An antibody Fv against a Bacteroidales carboxypeptidase-like regulatory domain

A glutamate near the target's C terminus stood out at this site, because the starting antibody met it with a salt bridge, hydrogen bonds and packing from both chains. The target was a carboxypeptidase-like regulatory domain-containing protein from Bacteroidales. All the structures we will discuss were modeled, and the effects on binding are estimates that no experiment has tested.

Here is the target: MKKLAVILIATILAANVVSARNDDKKEAKSSNTSSMVKTIKGVVVDKTTGEGLAGASVMVNDKVIYTDFEGNFSVKLSEPKAKIRVGLISYSTTELEINKNLNELKVELDAVE

Here is the starting Fv: VH: QVQLQESGAELVRPGASVKLSCKASGYTNTNYFMNWVKQRPGQGLEWIGNIFLYDGDTNYNQKFKDKATLTVDKSSNTAYIQLSSPTSEDSAVYYCTRNRLTSAYWGQGTTLTVSA VL: DIQLTQSPALMSASPGEKVTMTCSASSSISYIYWYQQKPRSSPKPWIYLTSKLASGVPARFSGSGSGTSYSLTISSMEAEDAATYYCQQRYLYPLTFGGGTKLELK

Co-folded model of the target and the binder:
């Protein structure tokens, strides 16, 4: 029963990558676009119970953050689109695409038996 | 614990630019968006846009892009909305709001009246 | 842009009646927010994340829904529940509100 949790941890850790530096700092055009970096907020919940899942990993562009006690997270997006990978021990990993038009979203994870 | 205090009612002539303010107190960090919402008498709520207090990054509703300019003074935890060339259609209550996933704060609203 | 259509625009209920109002989104969203507004007052946060009651909201209120279809229910109408209720989506920019449901005491 707990074998799936071990596999999930190994998968998440293997995907961990060195954080990208700000090597591609673009010249800001102060007069035009203000959407160079967008903040996207979300919550990770158990799909069946609706409870927020603390400590879930949220990977965006080789950076990983973790949900808080209530399952909340906040990520910054500098590209037009990105994939995020969300995972937690005893849950299936979920991937979804995000873009700069998103503001808030819910990520549902399925418990693995 | 967080309170949003908006500036007082304004009566302006058409074309006279006006600037409304919203001061946040209680909790002092600036890592949040302040939103502005318009409500005309007897009408619903319209989202104008928001601004990140720390760095002034903005998102605008396209409808208001040429009407409203959002600014901040992060040292005083204050957000501003400036309305250019006001007309009678700009007469409304203007709310500032701070959204969180499981909470929200609303100012008391500022009534703007644009008269001939 | 995601449009939110609230139904009905206007309704009445007697004390003790069950009240249900709806909010339909033009495309799928993750969750909905609800606000209560009384005359001469700012909107008050009422329901978060589709179904979570804001602090101080009576337990007779509930919220449900998913995708494009959401509802607010009052299990037993009380006089103080007469107000206008707005839904809001925060999923995509621009953020949008529904047109409101005015609930009157009958």

Numbering runs sequentially along each chain, and antibody residues are marked heavy or light. That glutamate was target E104. The light chain lay along target N101 to K106, while the heavy chain reached target K38, T39, G42, V43 and N72. Each variant added one mutation to the parent sequence, meaning the best design up to that point.

We began with R to K at light position 90, in CDR-L3. The arginine formed the salt bridge to target E104, and its backbone bonded to N103 and E104. The mutation was predicted to weaken binding greatly, leaving no reliable pose. Lysine kept the charge, so arginine's reach and broad guanidinium group probably mattered.

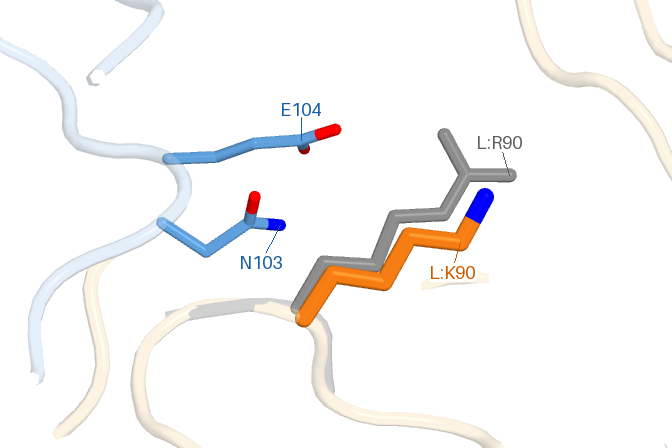
Light R to K at position 90 is shown by target N103 and E104, with the old side chain gray, the new one orange and target residues blue. Each close-up shows one of several predicted models, with close polar atoms joined by dashes; the text goes by what most predictions agree on, which may be fewer bonds.

Consider F to L at heavy position 52, a CDR-H2 residue without steady target contact. Predicted affinity rose, and this variant became the parent sequence. The leucine only grazed target T39 and K76, but the pose shifted, so the smaller side chain may have let the antibody settle better.

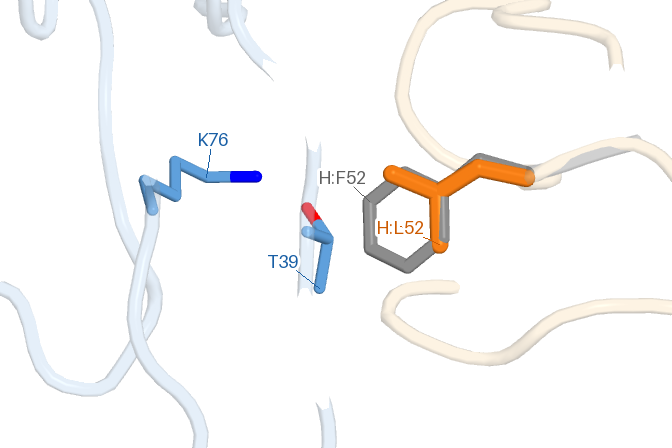
Heavy F to L at position 52 is shown with target T39 and K76.

At light position 95, L to F replaced a leucine packed against target N103. The predicted effect on binding was severely detrimental. No dependable pose emerged, perhaps because the ring needed more room than this spot offered.

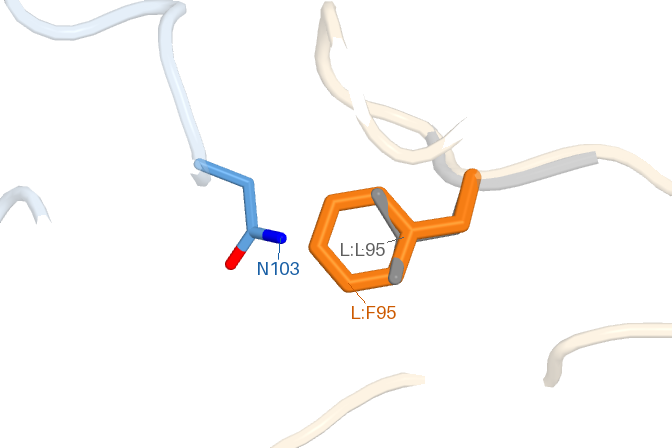
Light L to F at position 95 is shown beside target N103.

Y to F at light position 33 removed a CDR-L1 hydroxyl that bonded to target E104. It left predicted binding essentially unchanged. The phenylalanine made no steady contact, but the pose moved and heavy D57 packed on target K38, possibly compensating. We kept the tyrosine.

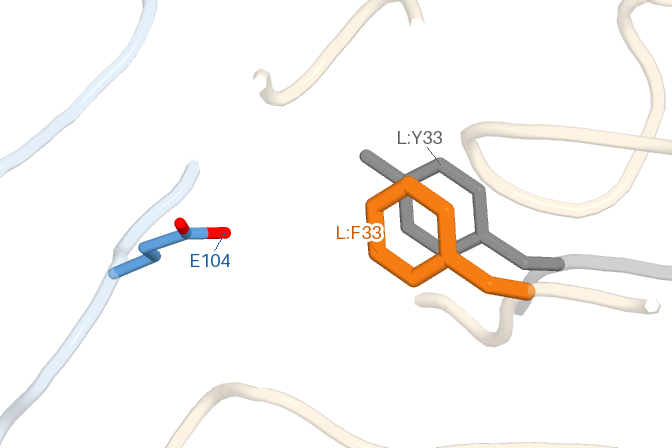
Light Y to F at position 33 is shown near target E104.

Take L to V at light position 92, where leucine rested on target N101 and L102. Relative to the parent sequence, modeled affinity fell sharply. The complex could not be placed with confidence; valine, shorter and branched nearer the backbone, may have failed to reach that surface.

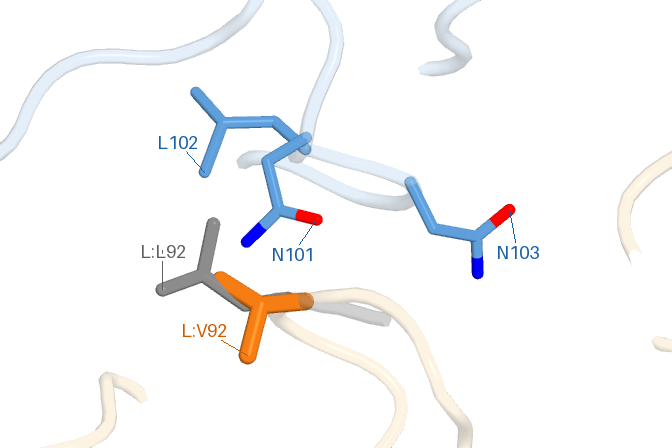
Light L to V at position 92 is shown with target N101, L102 and N103.

L to D at light position 95 put a carboxylate where leucine met target N103. Its computed effect was about neutral, and the parent sequence stood. Aspartate hydrogen-bonded to N103, but in the shifted pose the backbone bonds from heavy N31 to target K41 and light R90 to target N103 disappeared. Gain and losses may have canceled.

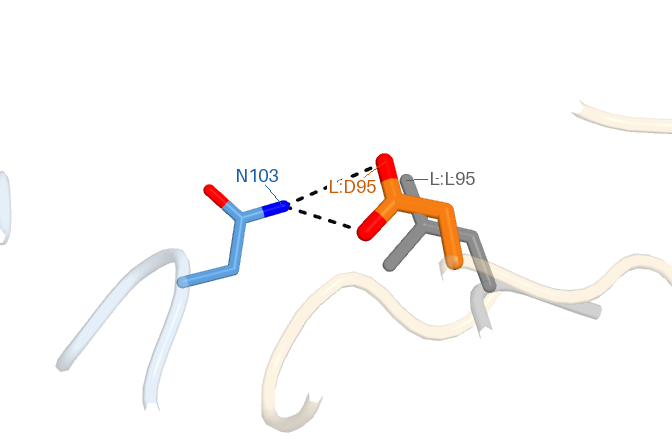
Light L to D at position 95 is shown beside target N103.

D to L at heavy position 55 changed a CDR-H2 aspartate that had no consistent target partner. It was predicted to weaken binding drastically. There was no trustworthy pose, and the parent's contacts did not explain why.

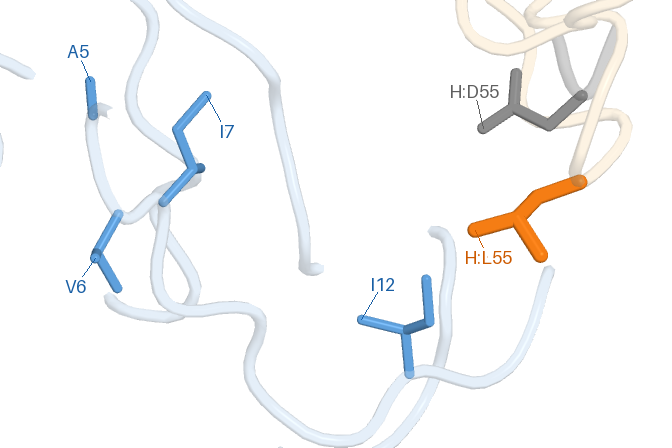
Heavy D to L at position 55 is shown with target A5, V6, I7 and I12.

Now consider Y to F at light position 31. This CDR-L1 tyrosine bonded to the backbone of target E104 and L105 and packed along E104 to K106. Expected affinity was lowered. Phenylalanine packed on target V43, L105 and K106 without those bonds. The pose shifted, bringing light S30 against target L105 and K106 but breaking the salt bridge from heavy R100 to target E70. The hydroxyl probably helped hold the antibody in register.

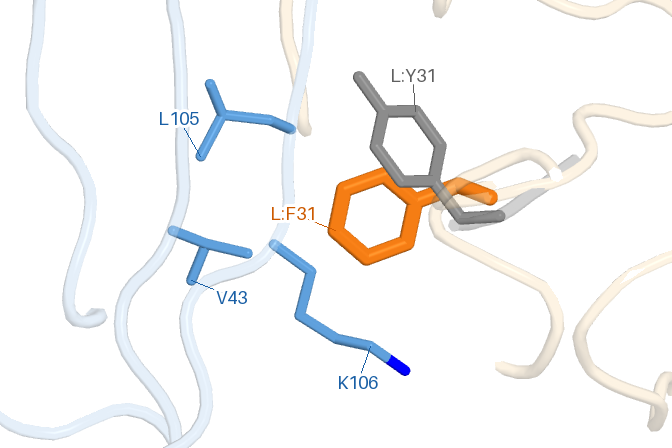
Light Y to F at position 31 is shown with target V43, L105 and K106.

Next door, S to K at light position 30 replaced a serine that only brushed target K106. The predicted effect was detrimental. The pose moved and the lysine found no steady partner; a positive charge near K106 may have been unwelcome.

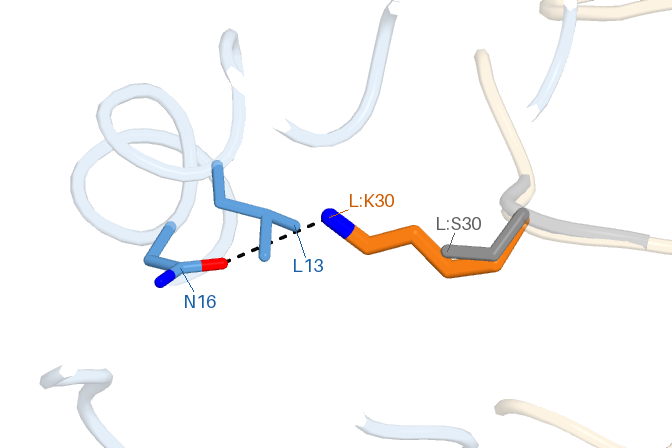
Light S to K at position 30 is shown with target L13 and N16.

Y to V at light position 93 removed a ring that covered target N101 to N103, from a residue also hydrogen-bonded to N101 and N103. This weakened modeled binding. Valine kept the backbone bond to N101 but packed only on N103. As the pose shifted, the heavy chain gained contacts with target T39 and N103 while losing others with K38, G42 and E104. Valine was probably too small to replace the ring.

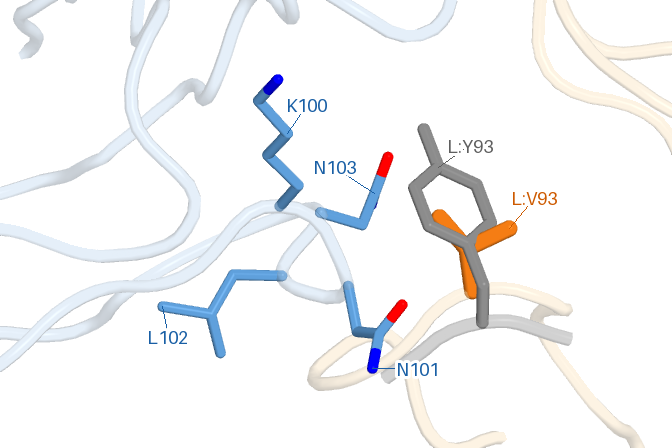
Light Y to V at position 93 is shown along target K100 to N103.

Consider Y to F at light position 91, where tyrosine packed on target L102 and paired backbone to backbone with N103. Predicted affinity dropped steeply, and no convincing pose remained. The tyrosine's contacts offered no explanation, since none was a hydroxyl bond.

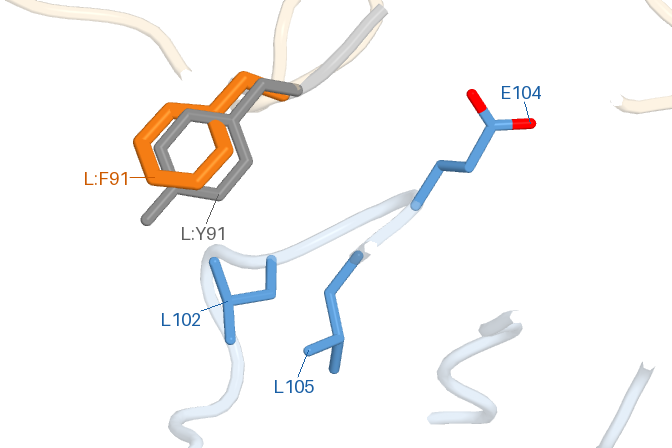
Light Y to F at position 91 is shown with target L102, E104 and L105.

L to K at light position 95 lengthened the side chain that packed on target N103. The computed effect was strongly detrimental, with no credible pose. Since compact aspartate was tolerated and phenylalanine was not, space was plausibly the limit, though lysine's charge may have contributed.

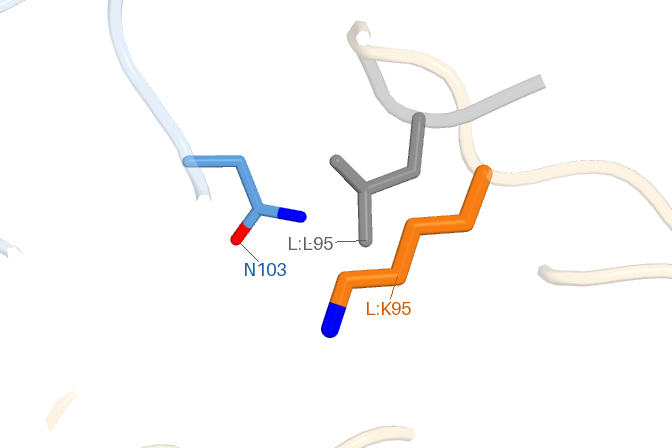
Light L to K at position 95 is shown beside target N103.

L to D at light position 92 introduced charge where leucine lay against target N101 and L102. It was predicted to weaken binding severely, and the pose became uncertain. Together with valine, this suggested a need for leucine's length as well as its nonpolar surface.

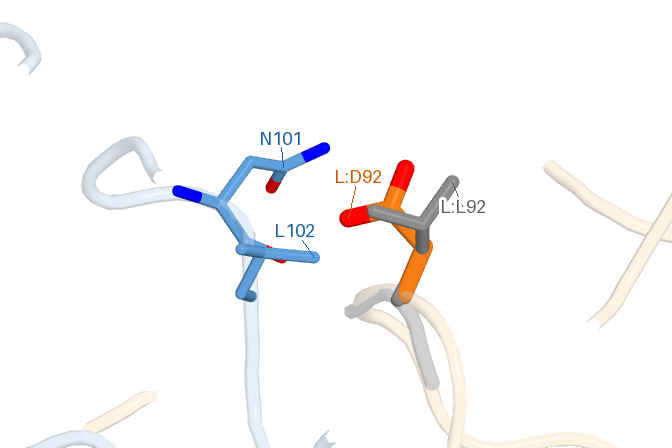
Light L to D at position 92 is shown with target N101 and L102.

Take Y to I at light position 31, replacing the tyrosine that packed on target E104 to K106 and bonded to the backbone there. Modeled affinity fell below that of the parent sequence. Isoleucine packed on L105 and K106, and light S30 gained a hold on K106, but the shift cost heavy-chain contacts with target K38, T39 and K41. Like phenylalanine, isoleucine lacked the hydroxyl, the likely shared problem.

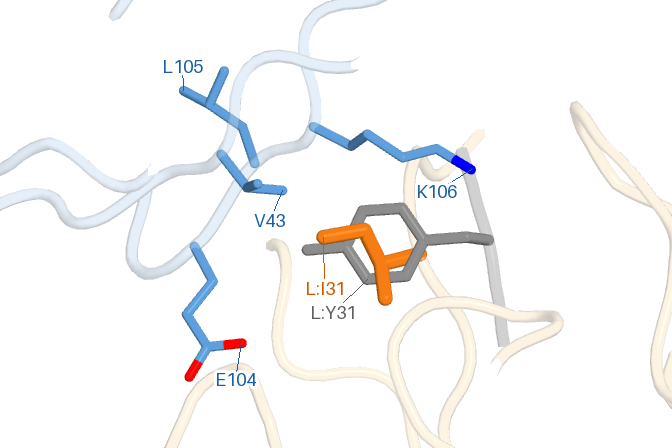
Light Y to I at position 31 is shown with target V43 and E104 to K106.

Y to L at light position 91 exchanged the ring on target L102 for an aliphatic side chain. The predicted effect was favorable, and we carried it forward. Leucine kept the backbone bond to target N103 and packed on both L102 and L105. In the shifted pose, heavy L52 packed on target T39, while heavy L101 left target G42 and E104 and light Y33 lost its bond to E104. Given the phenylalanine result, leucine's shape probably mattered more than hydrophobicity alone.

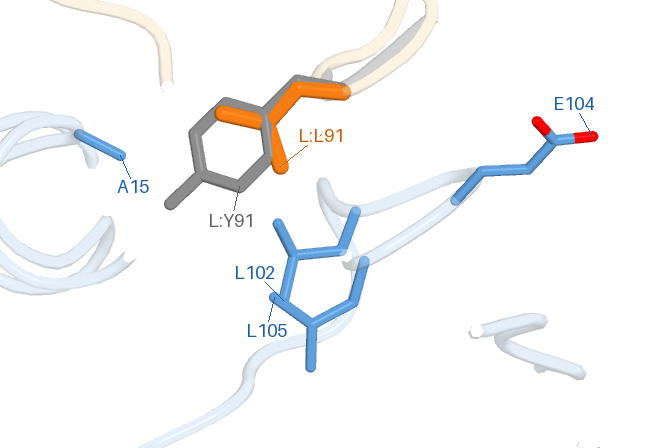
Light Y to L at position 91 is shown with target L102, E104 and L105.

L to P at heavy position 101 altered a CDR-H3 leucine then packed on target V43 and E70. It greatly weakened predicted binding, and no pose was reliable. Proline may have both sacrificed packing and distorted the loop.

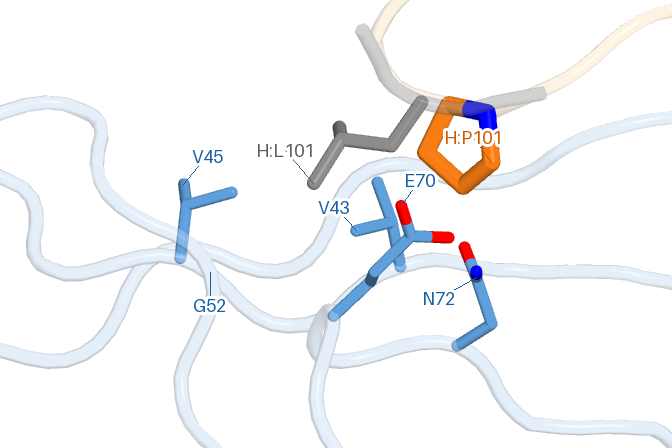
Heavy L to P at position 101 is shown with target V43, V45, E70 and N72.

Consider S to Y at light position 27, a CDR-L1 serine with no steady contact. Expected affinity was neither clearly raised nor lowered, so the serine stayed. Tyrosine found no lasting partner either, presumably lying outside the interface, although a salt bridge between heavy D55 and target K76 was lost.

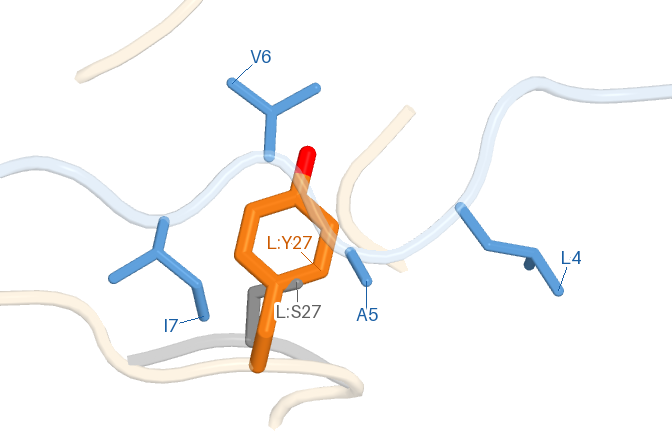
Light S to Y at position 27 is shown with target L4 to I7.

D to E at heavy position 57 lengthened a CDR-H2 side chain that formed a salt bridge with target K38. The predicted effect was favorable, and the mutation was kept. In place of that bridge, glutamate packed on target K38 and T39 and hydrogen-bonded to T39, including its backbone. The extra methylene probably supplied the reach.

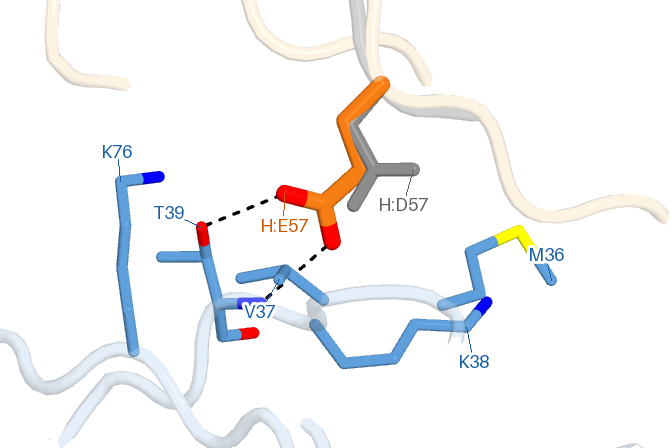
Heavy D to E at position 57 is shown with target K38, T39 and neighboring residues.

The best design combined heavy L52, heavy E57 and light L91. It had a confidently modeled interface and far better predicted binding than the starting Fv.

Here is its sequence: VH: QVQLQESGAELVRPGASVKLSCKASGYTNTNYFMNWVKQRPGQGLEWIGNILLYDGETNYNQKFKDKATLTVDKSSNTAYIQLSSPTSEDSAVYYCTRNRLTSAYWGQGTTLTVSA VL: DIQLTQSPALMSASPGEKVTMTCSASSSISYIYWYQQKPRSSPKPWIYLTSKLASGVPARFSGSGSGTSYSLTISSMEAEDAATYYCQQRLLYPLTFGGGTKLELK

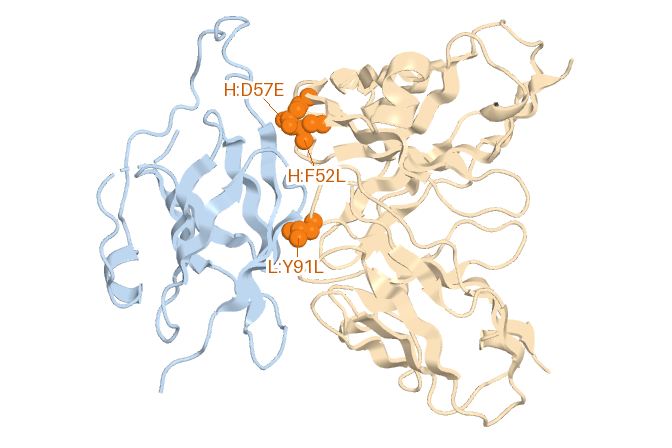
The whole final complex is shown with the target pale blue, the antibody pale orange and the mutated side chains as orange spheres.

So what did this target want? The predictions favored a CDR-L3 paired with the backbone of target N101 to E104. Along that light-chain loop, they preferred arginine at 90 for the salt bridge, leucines at 91 and 92 against target L102, tyrosine at 93, and leucine or the compact aspartate at 95 beside target N103. Light Y31 appeared to need its hydroxyl, whereas light Y33 did not.

On the heavy chain, the models favored leucine at 52, glutamate at 57 to reach target T39, and keeping D55, which ended up paired with target K76, and L101, on target G42, V43 and E104. They argued against phenylalanine or lysine at light 95, shorter side chains at light 92, lysine at light 30 and proline at heavy 101. Even conservative mutations, lysine at light 90 and phenylalanine at light 91, carried large predicted costs.